# Substitutions in a nanobody designed against a bacterial pyrophosphokinase

Target, 2-amino-4-hydroxy-6-hydroxymethyldihydropteridine pyrophosphokinase from Pseudomonadota: MNHEVSHTLCYLGLGGNLGHPMALFDEVIDYFRAHSCAKAVRESLRFESAPVDATGPNYVNSVLELMWQGNAEQLLHTCMAIESQLGRVRTTRNAPRPIDVDVLLFGQQTVNTSQLKVPHPRMHLRRFVLDPLLQLNPEIEIPGLGPAKNHLPGTLDQIVKAI

Starting nanobody (VHH): EVQLVESGGGLVQAGGSLRLSCAASGSNFEYSSLRWYRQAPGKQRELVASILPGGLAAYVDSVKGRFTISRDNAENTLYLQMNSLKPEDTAVYYCWDRDLSGNANGYWGQGTQVTVSS

Predicted structure:
Amino acid sequence: MNHEVSHTLCYLGLGGNLGHPMALFDEVIDYFRAHSCAKAVRESLRFESAPVDATGPNYVNSVLELMWQGNAEQLLHTCMAIESQLGRVRTTRNAPRPIDVDVLLFGQQTVNTSQLKVPHPRMHLRRFVLDPLLQLNPEIEIPGLGPAKNHLPGTLDQIVKAI
Amino acid sequence: EVQLVESGGGLVQAGGSLRLSCAASGSNFEYSSLRWYRQAPGKQRELVASILPGGLAAYVDSVKGRFTISRDNAENTLYLQMNSLKPEDTAVYYCWDRDLSGNANGYWGQGTQVTVSS
């Protein structure tokens, strides 16, 4: 009997504002590097954009690439657990969550449940996702939408720069 | 200023148990990422286990199932329960504390020696 455990190449979106994002991004990455179900963890360059409110800190994004041993639901639950744990560092209960960890792609699978939509339904519209994603994998395909690189021109009005 | 003091190390026979403690002072402990590292002679310091502010833990494969990391935020103390010890676990064990409410670098303890005899 063969008990092979498959790994799936996955992409996660990390996002937060500059008030806290560097240490929190580091903690997400370190957590996955220590996680028994994750291997080959790589982070893109980190990118920043101006806040919607000109008085707030810039927003920061990156993408993580990893090989995941498990299904998409288990990966989602891990991302949610990390968000919950890191959300405890807020100094007020009304403050926005300091970090988001979103599942962008899970291999070339399509998942559409109440809790999880993969591919992430707006990833192709967001330069702060496309820039870091394409930096890691310039030829990546988005199931149902074709090569991610073909969507980048439509997002160039969004100001995003590597940091 | 953050100060970290490890204790509980010592000499133990293979198969035995030890419980390490790390007492933190000056730490924003409730909001800290906490870790145990170890360094065997002639080797690089390596992660053993980590625990996030709300208690979510992770372990390297070599210790999973044998070691348990825990934190007591009321006492500002980090623990490592080490069971089924092996000679390969012989090392200086260090606690590490990084305040996630800021972008501070982590602080290191001075270490406690664990020696596992065969």

The site lay mainly on two helical stretches of the target. One presented acidic D26, E27 and D30 alongside Y31 and A34; the other presented I82, Q85 and L86, and led into R88 and V89. The nanobody met the acidic patch with R35 and R98, while its CDR2 lay against target Y31 and the second helix.

All structures and binding effects described here were computed, not measured. Numbering is sequential along each chain, with no antibody scheme applied. Substitutions always refer to the binder, and each candidate was made from and compared with the template, the best design up to that point.

## 1. S33R and G55D

Binder S33, in CDR1, hydrogen-bonded to and rested against target E27, while the backbone of G55, in CDR2, bonded to target Q85. The pair of substitutions appeared detrimental to predicted binding. No reliable pose emerged. Arginine might have been too bulky despite its complementary charge, or aspartate might have strained the loop.

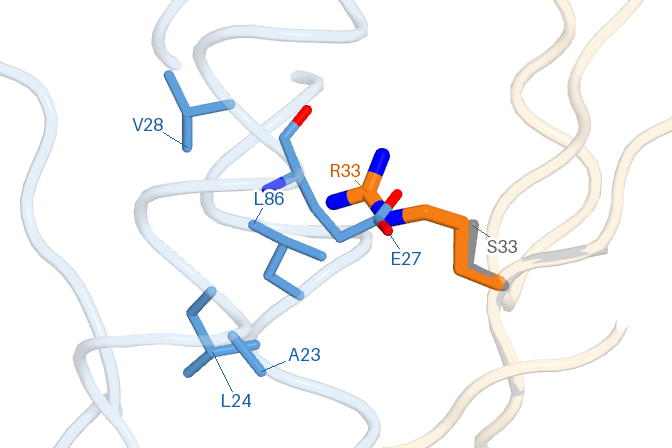
S33R near target A23, L24, E27, V28 and L86, with the candidate laid onto the template's pose (old side chain gray, new one orange, target residues blue). Here and below, any dashes link polar atoms that lie close in one sampled model; the text counts only contacts that most of the models share.

## 2. S33H and A57V

Binder S33 again supplied the hydrogen bond to target E27, whereas A57, in CDR2, only grazed target Y31. Predicted affinity fell sharply relative to the template. The candidate could not be placed with confidence. A second failure with a larger residue at position 33 suggested limited room there, although valine may have contributed.

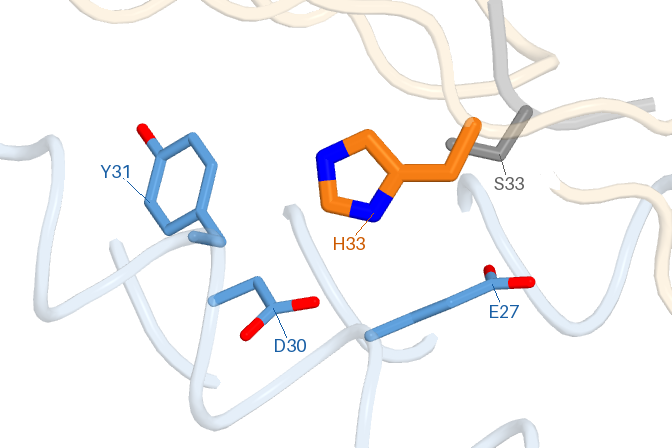
S33H beside target E27, D30 and Y31.

## 3. G54P and Y59L

In CDR2, the backbone of G54 hydrogen-bonded to target Q85, and Y59 had only marginal contact with target A34. Of the template and the candidate, the better predicted binder was the candidate, which became the new template.

P54 traded the hydrogen bond for packing against target Q85 and R88, and L59 formed backbone-to-backbone bonds with target A34 and S36. Binder L52 gained target Y31 and I82 while releasing Q85, and binder L47 reached target R33. The loop may have seated more closely, but neither substitution could be credited alone.

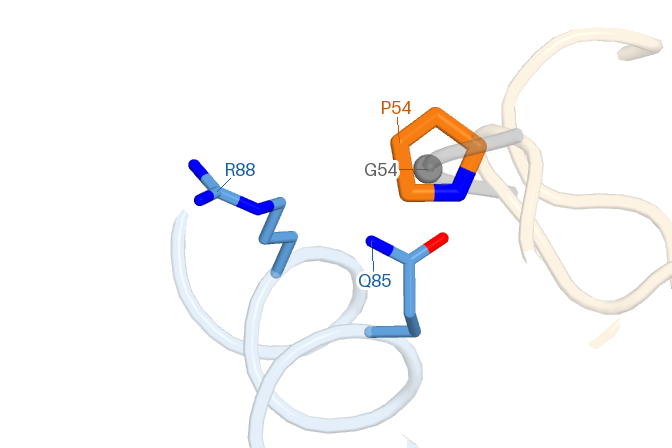
G54P beside target Q85 and R88.

## 4. P53Y

Binder P53, in CDR2, lay against target L86 and V89. Tyrosine appeared strongly detrimental to predicted binding. It contacted target R88 and V89, but packing was lost between binder S33 and target E27, binder L47 and target R33, and binder L52 and target I82. These scattered losses suggested that the large ring, or removal of proline's backbone constraint, had shifted the binder.

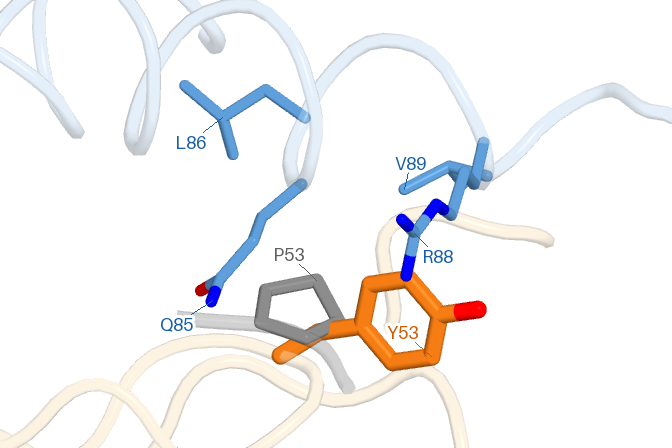
P53Y beside target Q85, L86, R88 and V89.

## 5. A58I

The methyl group of binder A58, in CDR2, sat among target Y31, A34 and H35. With isoleucine, modelled affinity dropped far below that of the template. No dependable pose remained. This patch could suit a nonpolar group, but isoleucine probably exceeded the available space.

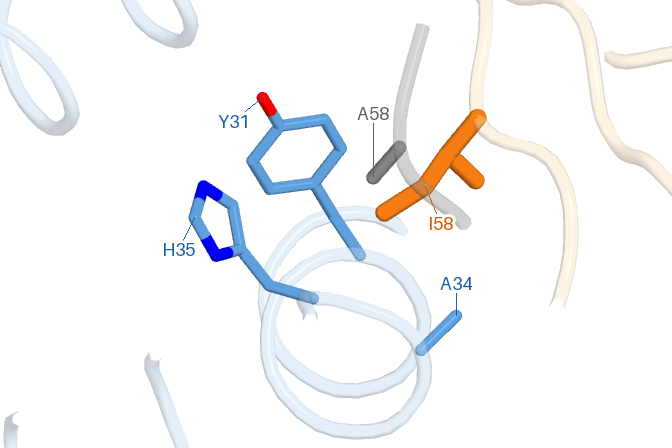
A58I beside target Y31, A34 and H35.

## 6. N28D, P53L and L59Y

Binder N28, in CDR1, made no persistent contact. P53 touched target L86 and V89, and the backbone of L59 bonded to target A34 and S36. The better predicted binder was the template, by a wide margin.

D28 remained unengaged, L53 moved to target Q85, and Y59 had no stable partner. Binder L47 also lost target R33 and A34, and binder L52 lost target I82. Either removal of proline or loss of the backbone bonds could plausibly have loosened CDR2.

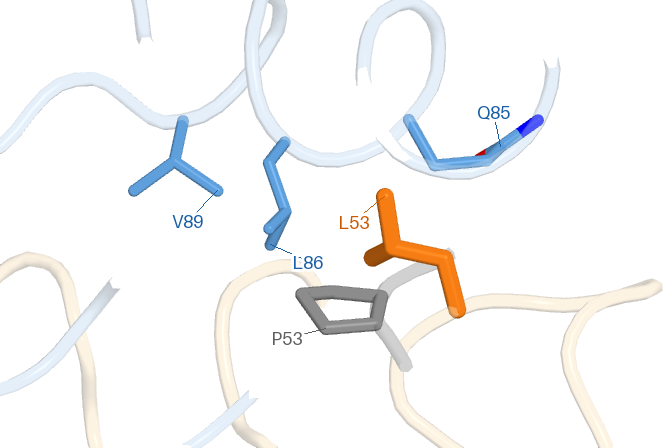
P53L beside target Q85, L86 and V89.

## 7. S33I, P53E and R98T

Binder S33 bonded to target E27, and P53 rested on target L86 and V89. R98, in CDR3, formed salt bridges with target D26 and E27 and lay against A23 and E27. The combination appeared highly unfavorable for predicted binding. Its pose was unresolved. Removing two polar partners of the acidic patch while placing a carboxylate by nonpolar residues offered several possible causes.

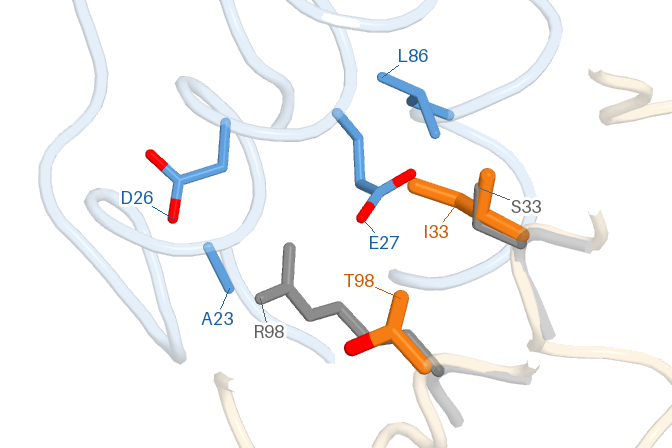
R98T and S33I near target A23, D26, E27 and L86, with the candidate laid onto the template's pose.

## 8. Y31T, A57Y and A104L

Binder Y31, in CDR1, touched target V89; the backbone of A57 bonded to the target's own Y31; and A104, in CDR3, touched target H20. Predicted affinity stayed about level, and the template was retained.

T31 and Y57 preserved those interactions, and L104 added target A23 and R97. Meanwhile, binder S33, L52 and P53 lost packing with target E27, I82 and L86, respectively. Gains and losses may have cancelled, or these side chains may have mattered little.

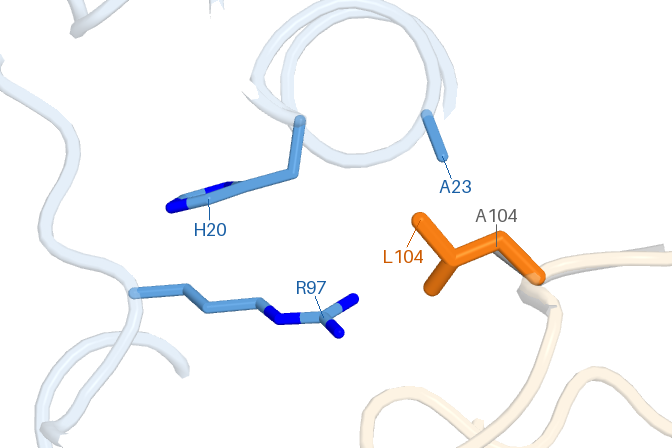
A104L beside target H20, A23 and R97.

## 9. S50P, A58V and L59M

In CDR2, S50 touched target Y31, A58 touched target Y31, A34 and H35, and L59 made backbone bonds to target A34 and S36. The candidate was predicted to be the better binder of the two, and all three substitutions were carried forward.

P50 contacted target A34 as well as Y31, and V58 kept alanine's partners, evidently fitting where isoleucine had not. M59 only brushed target A34, the backbone bond from binder A57 disappeared, and binder L47 lost target R33 and A34. Proline may have improved nonpolar packing or stiffened the strand, but the contacts did not clearly explain the gain.

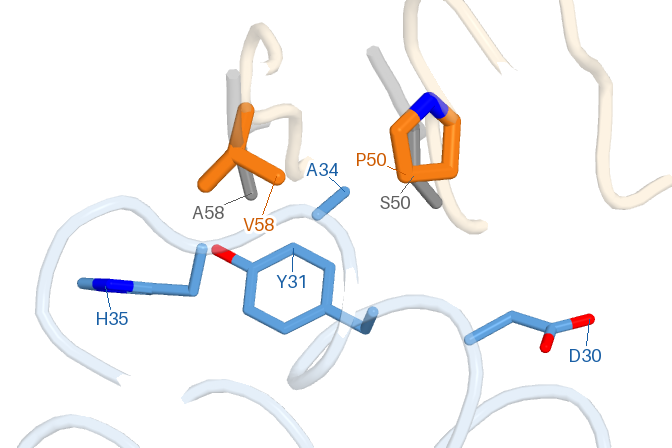
A58V and S50P beside target D30, Y31, A34 and H35.

## 10. S33N, P50L and R98L

Binder S33 bonded to target E27, P50 lay on target Y31 and A34, and R98 touched target A23 and paired with D26 and E27. Together, the substitutions appeared severely detrimental to predicted binding. No convincing complex was obtained. Asparagine could still donate hydrogen bonds but needed more room than serine, and the leucines removed a positive charge and enlarged position 50; any of these might have been responsible.

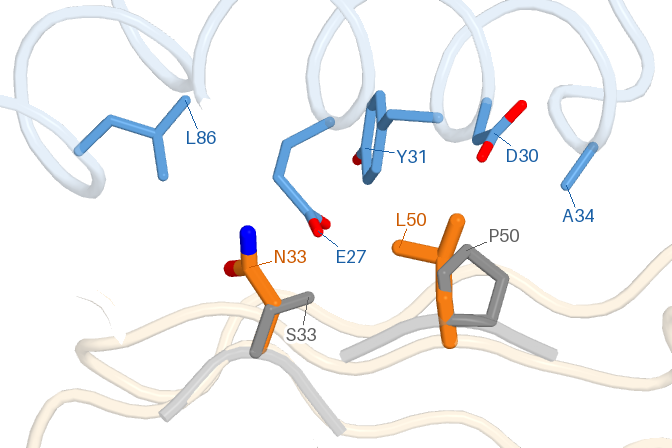
P50L and S33N near target E27, D30, Y31, A34 and L86, with the candidate laid onto the template's pose.

## 11. P54G

Binder P54 rested against target Q85 and R88. On reversion to glycine, predicted affinity rose, and this candidate became the template.

The backbone hydrogen bond to target Q85 returned. Binder Y31 gained target R88 and binder L52 regained target Q85, although binder P53 lost its packing on target L86. Glycine has the amide hydrogen that proline lacks and permits tight turns, which probably suited this helix end. The gain in candidate 3 may therefore have come from Y59L, although the background had since changed.

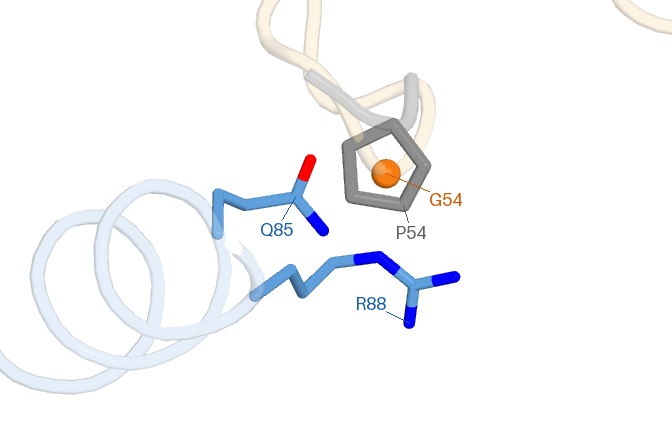
P54G beside target Q85 and R88.

## 12. G54R, R98Y and L100I

Binder G54 bonded to target Q85 through its backbone. In CDR3, R98 touched target A23 and formed a salt bridge with E27, while L100 contacted target L24 and V89. Of the two designs, the template was by far the better predicted binder.

R54 kept the backbone bond and added one to the backbone of target S84. Y98 still lay on target A23 and E27, I100 contacted target L24, E27 and L86, and binder Y31 lost target R88. Loss of the salt bridge was a plausible cause, though it was not isolated.

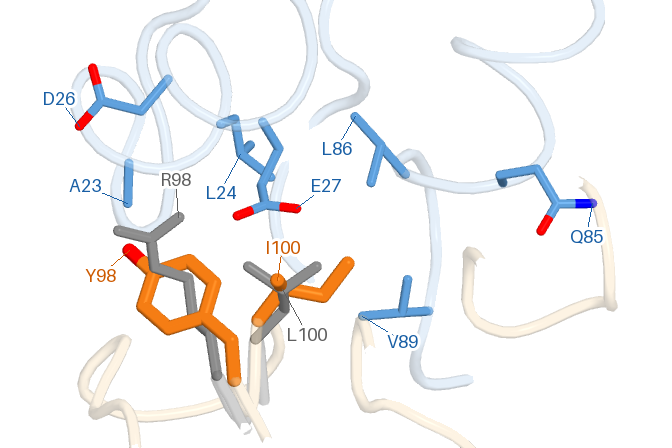
L100I and R98Y beside target A23, L24, D26, E27, Q85, L86 and V89.

## 13. S33I

The hydroxyl of binder S33 hydrogen-bonded to target E27. Isoleucine alone appeared very damaging to predicted binding. It packed against target E27 and L86 but offered the carboxylate no donor. Since arginine, histidine and asparagine had also featured in poorer candidates, this position probably required both small size and polarity.

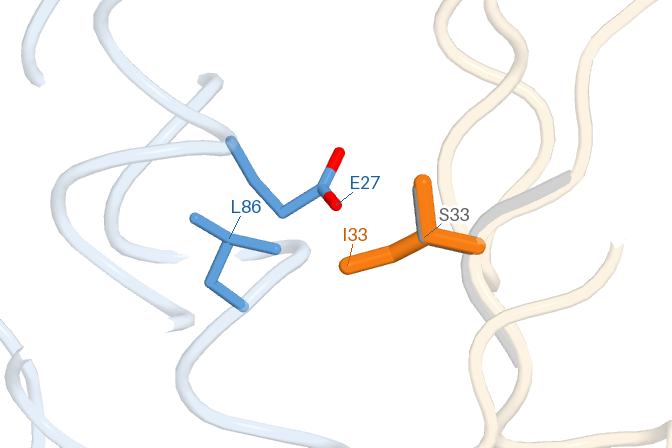
S33I beside target E27 and L86.

## 14. P53I, G54S and N103Q

Binder P53 lightly touched target Q85, L86 and R88, G54 bonded to target Q85, and N103, in CDR3, skimmed target H20. Computed affinity fell steeply relative to the template.

I53 contacted target V89, S54 touched target R88 without the bond to Q85, and Q103 had no lasting contact. Binder R98 regained its salt bridge to target D26, but binder Y31 lost target R88 and V89, and binder L100 lost target L24. Altering the proline-glycine turn may have displaced the neighboring loops.

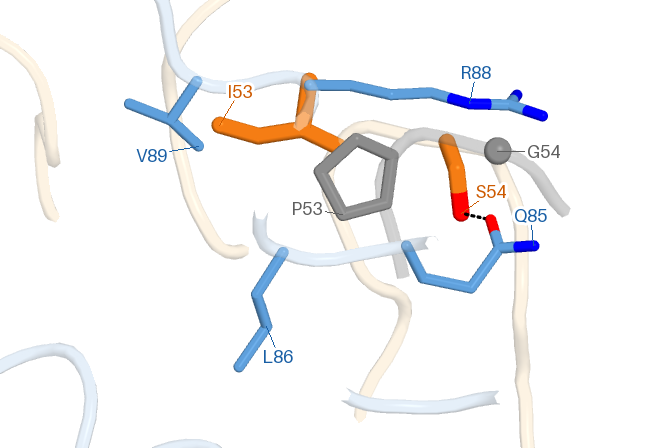
G54S and P53I beside target Q85, L86, R88 and V89.

## 15. L52S

Binder L52, in CDR2, spanned both helices, contacting target Y31, I82, Q85 and L86. Between template and candidate, the predictions strongly favored the template. The serine candidate had no well-defined pose. Its short, polar side chain probably left a largely hydrophobic groove unfilled.

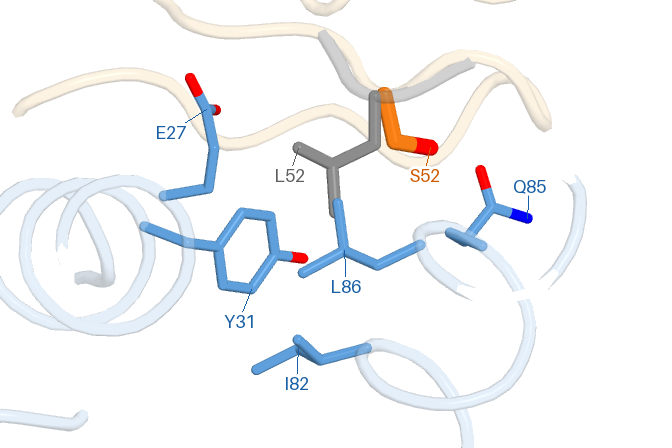
L52S near target E27, Y31, I82, Q85 and L86, with the candidate laid onto the template's pose.

## 16. V58A

Binder V58 lay against target Y31, A34 and H35. Alanine appeared inconsequential for predicted binding, and valine was kept. A58 still touched target Y31 and A34, so the contact with H35 seemed dispensable. This suggested that the gain in candidate 9 owed more to S50P, L59M or both.

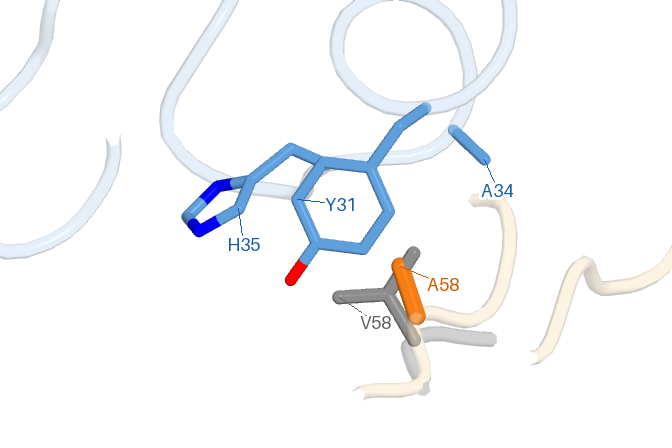
V58A beside target Y31, A34 and H35.

## Final design and preferences of the site

The best design overall was candidate 11: EVQLVESGGGLVQAGGSLRLSCAASGSNFEYSSLRWYRQAPGKQRELVAPILPGGLAVMVDSVKGRFTISRDNAENTLYLQMNSLKPEDTAVYYCWDRDLSGNANGYWGQGTQVTVSS

It differed from the start by S50P, A58V and Y59M, had a confidently modelled interface, and was predicted to bind far better.

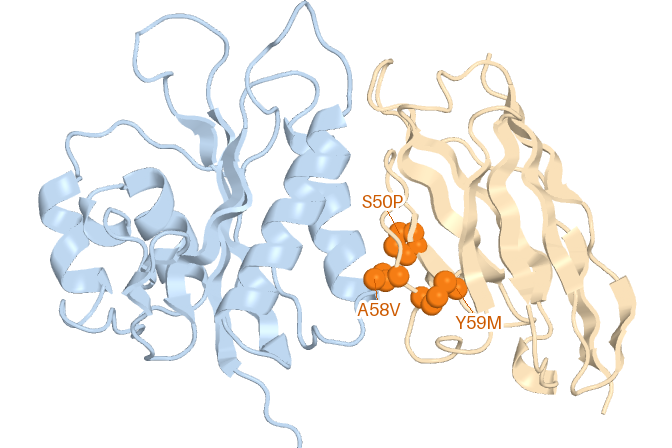
The final complex, with the target pale blue, the binder pale orange and side chains differing from the start shown as orange spheres.

At the target's acidic helix, the predictions favored a small hydrogen-bond donor, binder S33, facing E27, with positive charges from binder R35 and R98 nearby. Every candidate that replaced R98 fared much worse, though always with other substitutions; R35 was never varied.

Between the helices, the predictions favored hydrophobic filling by binder L52, accompanied by the untested L56. They also favored the P53-G54-G55 turn, whose glycine backbones bonded to target Q85. Against target Y31 and A34, compact nonpolar residues were preferred: alanine or valine at binder position 58, and proline at 50, although that proline was never tested alone. Binder positions 31, 57 and 104 tolerated change when substituted together.

The changes to avoid, according to the predictions, were a larger or nonpolar residue at binder position 33, a small polar one at 52, replacement of P53, proline at 54, isoleucine at 58 and, less certainly, loss of the charge at 98.